How does a small helical protein grip a surface that mixes exposed backbone, aromatic rings and charges of both signs? That is the problem posed by this site on a DUF1284 domain-containing protein from Roseobacteraceae. The binder is a 71-residue minibinder.

Target sequence: MIELRAHHLLCMLTFAGKGYSPGFVAKFHSVARAINQGTPVKIIAGPDELCACVIAEDPEPHCHNASVTARDLTAARDVGDKLGIVIEPGTILSFDNQTIALMRSWFRSGITRRACIECQWHELCTRLAEDDFAGCELEGTRG

Starting binder: GLSEEEKEREMKRLAEEDADRFGRVRRLLPEEAIFRMLRMNIRIHERREGRLATEEDVREIFNQLMDMYLN

This is the structural model for those sequences.
Amino acid sequence: MIELRAHHLLCMLTFAGKGYSPGFVAKFHSVARAINQGTPVKIIAGPDELCACVIAEDPEPHCHNASVTARDLTAARDVGDKLGIVIEPGTILSFDNQTIALMRSWFRSGITRRACIECQWHELCTRLAEDDFAGCELEGTRG
Amino acid sequence: GLSEEEKEREMKRLAEEDADRFGRVRRLLPEEAIFRMLRMNIRIHERREGRLATEEDVREIFNQLMDMYLN
């Protein structure tokens, strides 16, 4: 079972092998591979394994706990509303190709992206979505 | 190896020297985020090598980061 904080449900849709460091990229590859293989995701509060890579290596991890917690709550609300479920710490989710494709459709429209507004990756993720998620590592039926 | 101040100076020098490529990455990421990632990757390298980074190390890390985002 993979443990993710809620706003990483958005980040995973656009992960294309780019990130903070080789260690972060390697971890995210591992997460993406596991999700592609059907491994369930448990939503957690606070830092997950992806955060751990950044916290361990970033000497000044400034934009994190308070503002990132707010992003988690926002992402959980946006994604949960579209999936028709309550997403909170402890929620267990499974993703198939169709679910990923739906989540990407919502992401492309912007309806689930309130948590992305102040993210340093916002512009990169927007361009990936506009390019129909080309090169992104999660498997999904593309439109 | 380079001091922290010398690393900062070298990163900025490389961004100026390679302004076209750096400018292309800046359209994807804020400049401060790029420098933060450079600092992080320099420290990862230093921890792995057990020594301070040289100018050549900083240049290699800069090039790797630029290439990753521009593919």

On the target, a loop runs from G17 to S21, an acidic stretch includes E57 and D58, and Q120 leads into a helix bearing W121, E123, L124 and R127. The binder faces them with its second, third and fourth helices. All structures and binding outcomes here are computed, not measured. Each variant is compared with the baseline, the best design so far.

## Variant 1: R27E and L28F

Problem: Would R27E with L28F help or hurt the interaction?

Solution: Help, the prediction says. In binder helix 2, R27 sits near target R127, a like charge, whereas E27 forms a salt bridge and a backbone hydrogen bond with it. F28 keeps leucine's contacts with target L124 and R127 and adds E123. Relieving repulsion plausibly helps, though neither mutation is tested alone. Both enter the baseline.

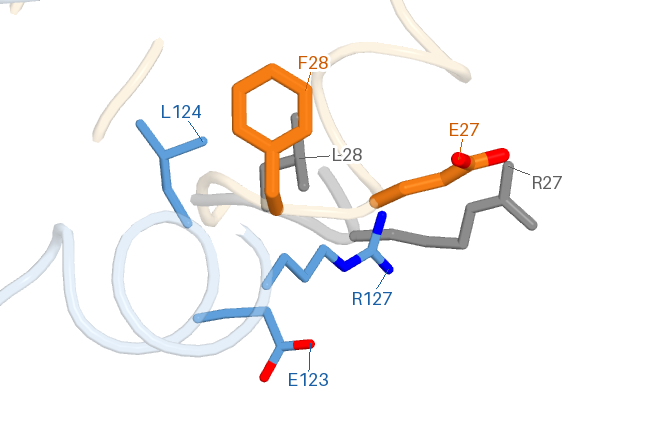
R27E and L28F beside target E123, L124 and R127, with old side chains gray, new ones orange and target residues blue. These views use one predicted model apiece and draw its polar contacts as dashes; the discussion ignores those that don't recur across predictions.

## Variant 2: E27L and R43G

Problem: Does the E27L, R43G variant bind more tightly or more loosely?

Solution: Neither; it is predicted to bind about as well. L27 gives up the salt bridge, and G43 in helix 3 loses arginine's faint touch on target E57 and P59. Binder M68 and Y69 regain contacts with target K18, which may compensate. The baseline stays.

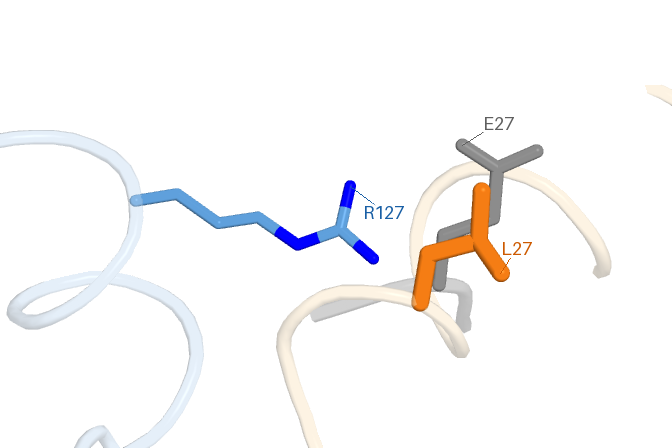
E27L beside target R127.

## Variant 3: M37L and R43L

Problem: Do M37L and R43L reduce affinity?

Solution: Yes, predicted affinity falls sharply. In helix 3, M37 lies against target Y20, while R43 is peripheral. Branched leucine may fit the ring less well than flexible methionine, but the variant has no reliable placement to check, and either mutation could be responsible.

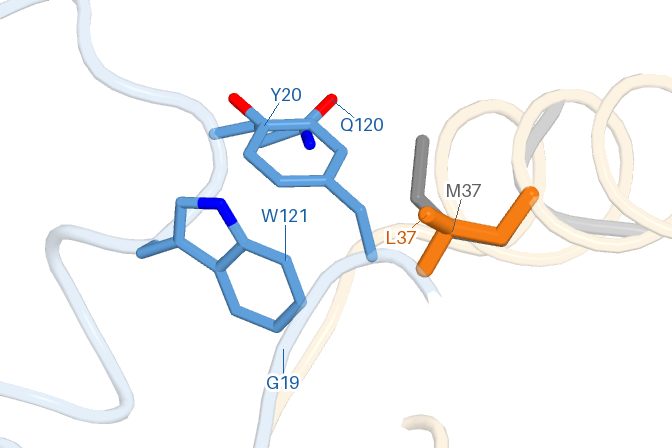
M37L laid onto the baseline pose, with target G19, Y20, Q120 and W121.

## Variant 4: L29Y

Problem: Would L29Y help or hurt?

Solution: Hurt, and badly, in the model. L29, in the loop after helix 2, rests against target Q120 and W121. With tyrosine the complex becomes uncertain, perhaps because the larger, more polar side chain cannot fit there.

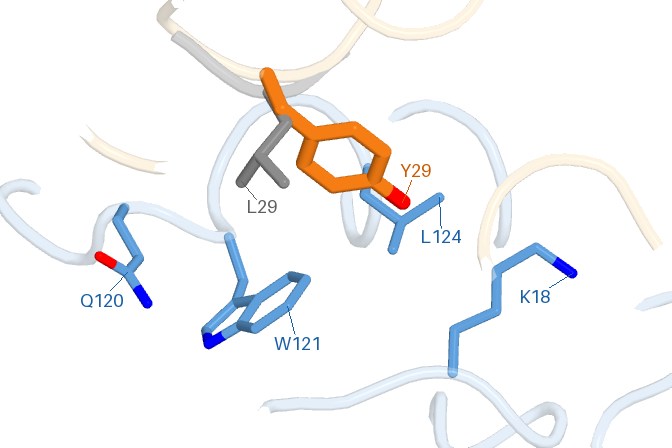
L29Y laid onto the baseline pose, with target K18, Q120, W121 and L124.

## Variant 5: Y69W

Problem: Does Y69W make binding tighter or looser?

Solution: Much tighter, by prediction. In helix 4, both residues hydrogen-bond to the backbone of target G19 and lie against target W121. The unchanged partners do not explain the gain, though the broader indole may fill the space better. Target Q120 also trades contact with binder L29 for M37. W69 joins the baseline.

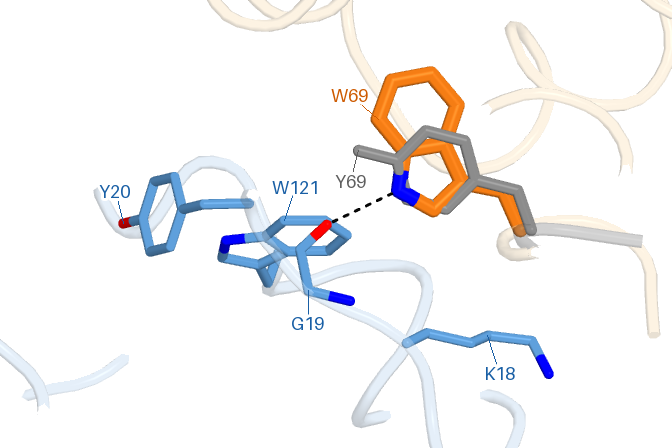
Y69W beside target K18, G19, Y20 and W121.

## Variant 6: M37S and N41E

Problem: Do M37S and N41E reduce affinity?

Solution: Yes, computed affinity drops steeply, and the binding arrangement is unresolved. M37 covers target Y20, Q120 and W121, while binder N41 hydrogen-bonds to the Y20 backbone and touches S21. Serine offers little nonpolar surface, and glutamate lacks asparagine's hydrogen-bond donor, so either could matter.

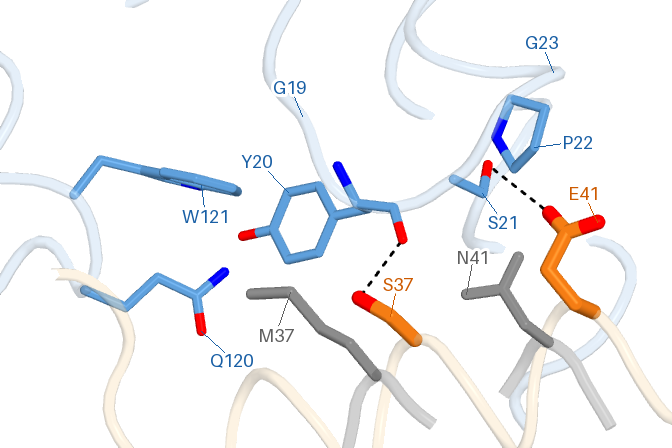
M37S and N41E beside target G19 to G23, Q120 and W121.

## Variant 7: P30V and R47E

Problem: Would P30V with R47E help or hurt?

Solution: The pair is predicted to hurt greatly, leaving no dependable fit. Loop residue P30 only grazes target Q120, but R47 in helix 3 hydrogen-bonds to the backbone of target A56. Glutamate would put negative charge near target E57, and replacing proline may also disturb the binder's loop.

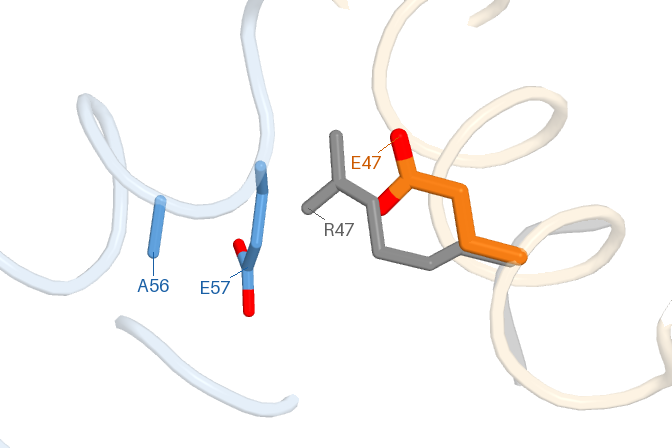
R47E laid onto the baseline pose, with target A56 and E57.

## Variant 8: M68N

Problem: Does the M68N variant bind more tightly or more loosely?

Solution: Far more loosely, the model suggests. M68 in helix 4 nestles against target S21 and V25. Asparagine instead hydrogen-bonds to the backbone of target G17 and G19, and binder R43 loses a salt bridge with target D58. The new bonds apparently do not repay these losses.

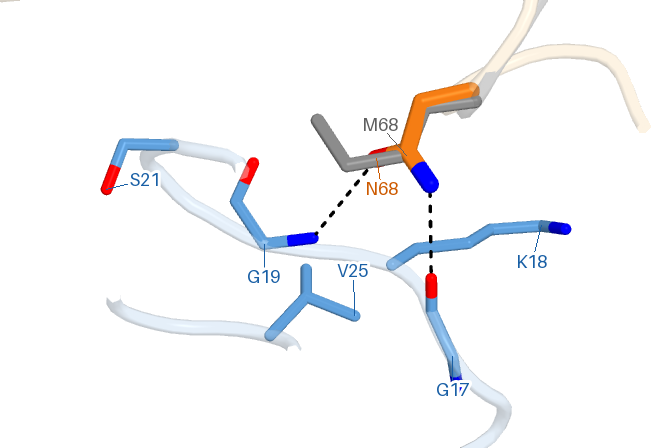
M68N beside target G17, K18, G19, S21 and V25.

## Variant 9: M68E

Problem: Does M68E reduce affinity?

Solution: Yes, expected affinity is far lower, and the binder cannot be placed with confidence. Glutamate is nearly methionine's length but brings charge to the contact with target S21 and V25. Together with M68N, this suggests a need for a nonpolar side chain.

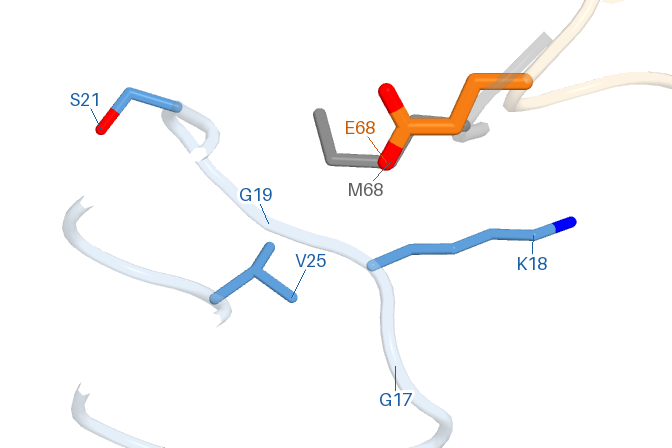
M68E beside target G17, K18, G19, S21 and V25.

## Variant 10: L29K and M37W

Problem: Would L29K with M37W help or hurt?

Solution: Hurt severely, as modelled, with no trustworthy complex. Both original residues touch target W121. Lysine adds charge to that nonpolar contact and tryptophan adds bulk, but their effects cannot be separated.

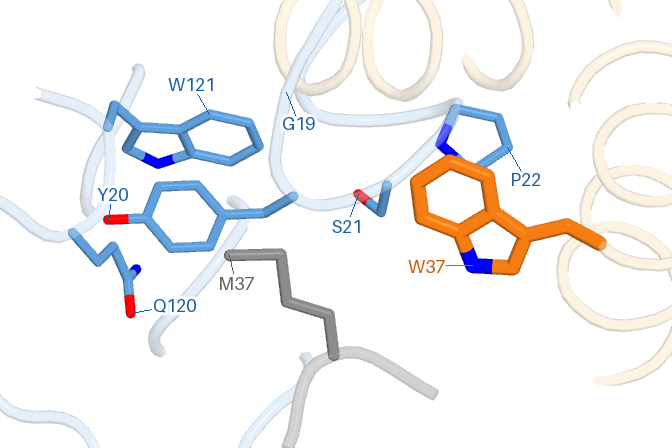
M37W laid onto the baseline pose, with target G19 to P22, Q120 and W121.

## Variant 11: F28W and N71V

Problem: Do F28W and N71V tighten or loosen binding?

Solution: They loosen predicted binding greatly. F28 lies against target E123 and L124, and the backbone of the binder's terminal N71 hydrogen-bonds to target K18. Valine could keep that bond, so tryptophan's bulk is a suspect, but the geometry is too uncertain to tell.

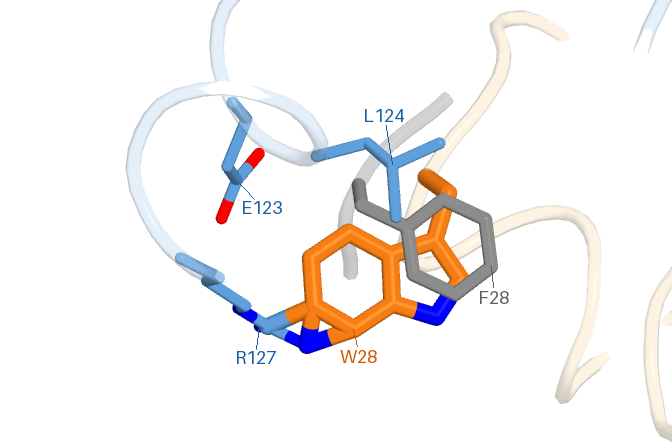
F28W beside target E123, L124 and R127.

## Variant 12: M40Q

Problem: Does M40Q reduce affinity?

Solution: Yes, modelled affinity decreases. M40 in helix 3 spans target Y20 and D58, whereas glutamine only brushes D58. Binder M37 also loses target Q120. A polar amide probably covers the tyrosine ring less well than methionine does.

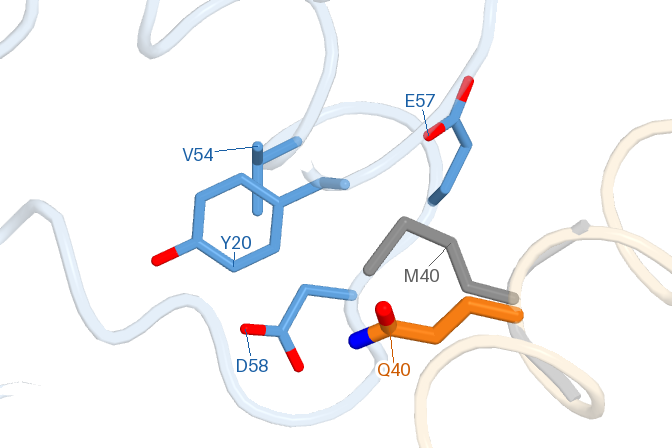
M40Q beside target Y20, V54, E57 and D58.

## Variant 13: M37L and W69M

Problem: Would M37L with W69M help or hurt?

Solution: Hurt heavily, by computation, and no clear binding mode emerges. Both positions meet target W121, and M69 has neither the ring nor the side-chain donor of tryptophan. M37L again has a partner mutation, so its own cost remains unknown.

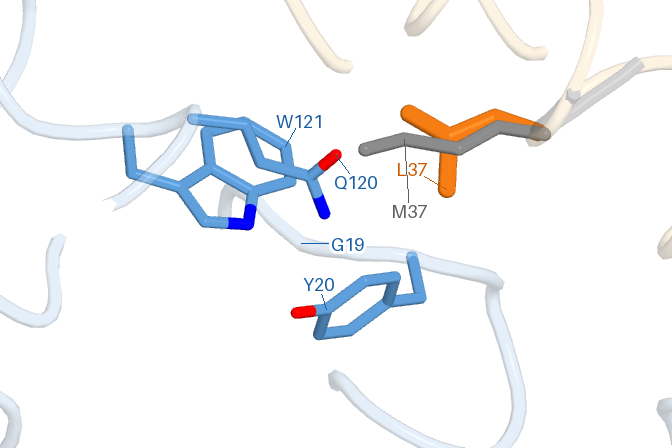
M37L laid onto the baseline pose, with target G19, Y20, Q120 and W121.

## Variant 14: F28L and P30S

Problem: Is the F28L, P30S variant a tighter or looser binder?

Solution: Neither; predicted binding holds level. L28 keeps target L124 and trades E123 for R127, while S30 loses proline's slight contact with target Q120. A few contacts elsewhere also lapse. Leucine seems sufficient here, and the baseline is unchanged.

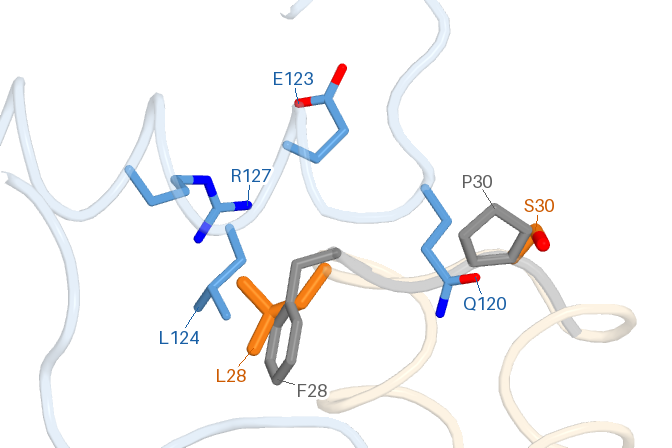
F28L and P30S beside target Q120, E123, L124 and R127.

## Variant 15: E27M and R36H

Problem: Do E27M and R36H reduce affinity?

Solution: Yes, predicted affinity falls a long way. M27 keeps the backbone hydrogen bond to target R127 but loses the salt bridge. In helix 3, R36 hydrogen-bonds to target Q120; H36 bonds to target D58 instead, and binder R43 loses its bridge to D58. Since E27L was tolerated earlier, suspicion leans toward R36H, without proof.

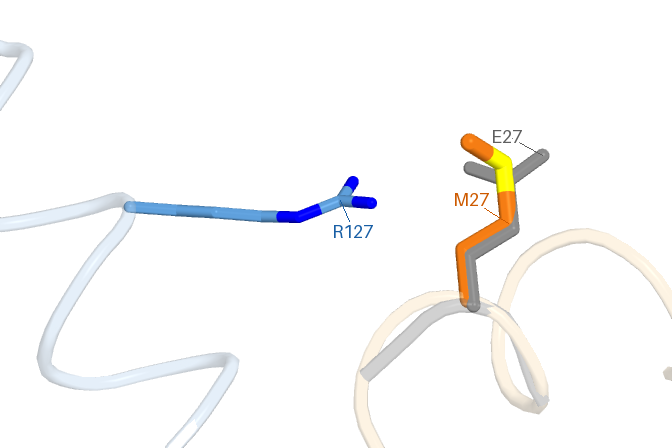
E27M beside target R127.

## Variant 16: F28L and Q64E

Problem: Would F28L with Q64E help or hurt?

Solution: Help, according to the model. L28 again meets target L124 and R127. In helix 4, Q64 has no lasting target contact, while E64 grazes target P22. Binder M68 gains target G19 and P22, and binder P30 settles against Q120, although the R43 salt bridge goes. Closer seating of helix 4 may explain the gain, but neither mutation is isolated. Both enter the baseline.

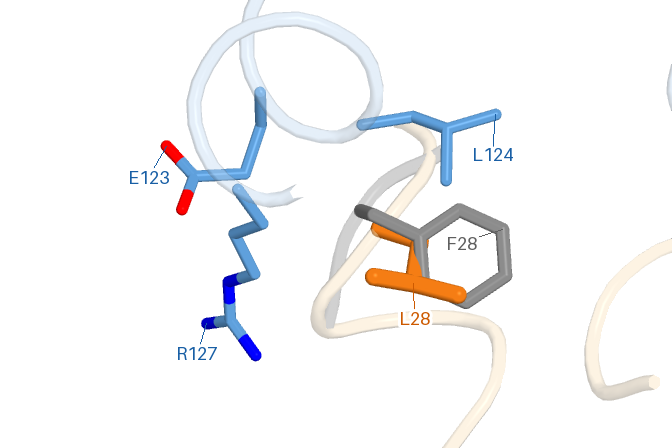
F28L beside target E123, L124 and R127.

## Variant 17: R47M

Problem: Does R47M make binding tighter or looser?

Solution: Much looser in the prediction, with no credible docking. R47 lies against target E57. Methionine keeps a long side chain but removes the charge and hydrogen-bond donors, which probably suit this acidic stretch.

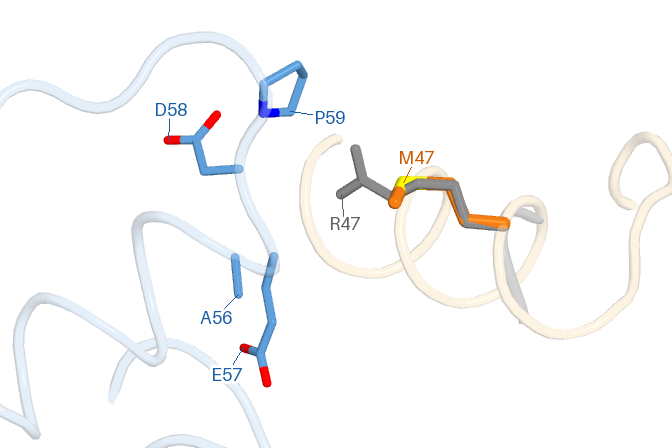
R47M laid onto the baseline pose, with target A56, E57, D58 and P59.

## What the target wants

The best design is variant 16, which carries R27E, Q64E and Y69W, with leucine restored at position 28. It has a confidently modelled interface and is predicted to bind far better than the start.

Final binder: GLSEEEKEREMKRLAEEDADRFGRVRELLPEEAIFRMLRMNIRIHERREGRLATEEDVREIFNELMDMWLN

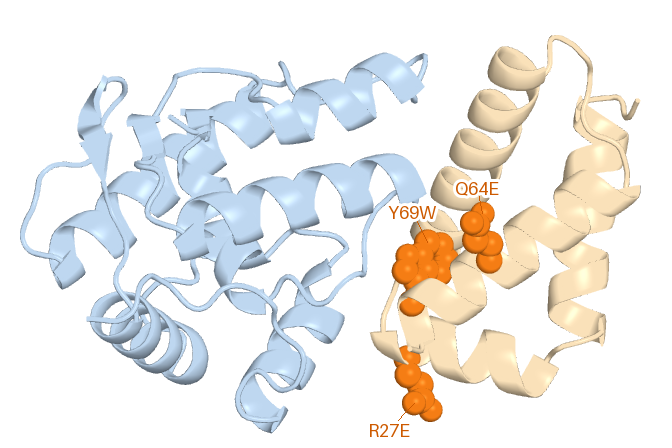
The final complex, with the target pale blue, the binder pale orange and side chains that differ from the start as orange spheres.

The predictions favor nonpolar cover for target Y20, V25 and W121: tryptophan at binder position 69, leucine at 29, and methionine at 37, 40 and 68. The evidence for M37 comes only from paired mutations. Position 28 accepts leucine or phenylalanine against target L124.

Around this core, they favor R47 beside target E57, and more tentatively N41 at the Y20 backbone and R36 at Q120. Glutamate at 27 complements target R127, although its salt bridge appears dispensable, and E64 is favored in combination with L28. Binder positions 30 and 43 tolerate some substitutions.

The predictions argue against polar replacements at 40 and 68, tyrosine at 29, loss of the positive charge at 47 and, less certainly, a positive charge facing target R127.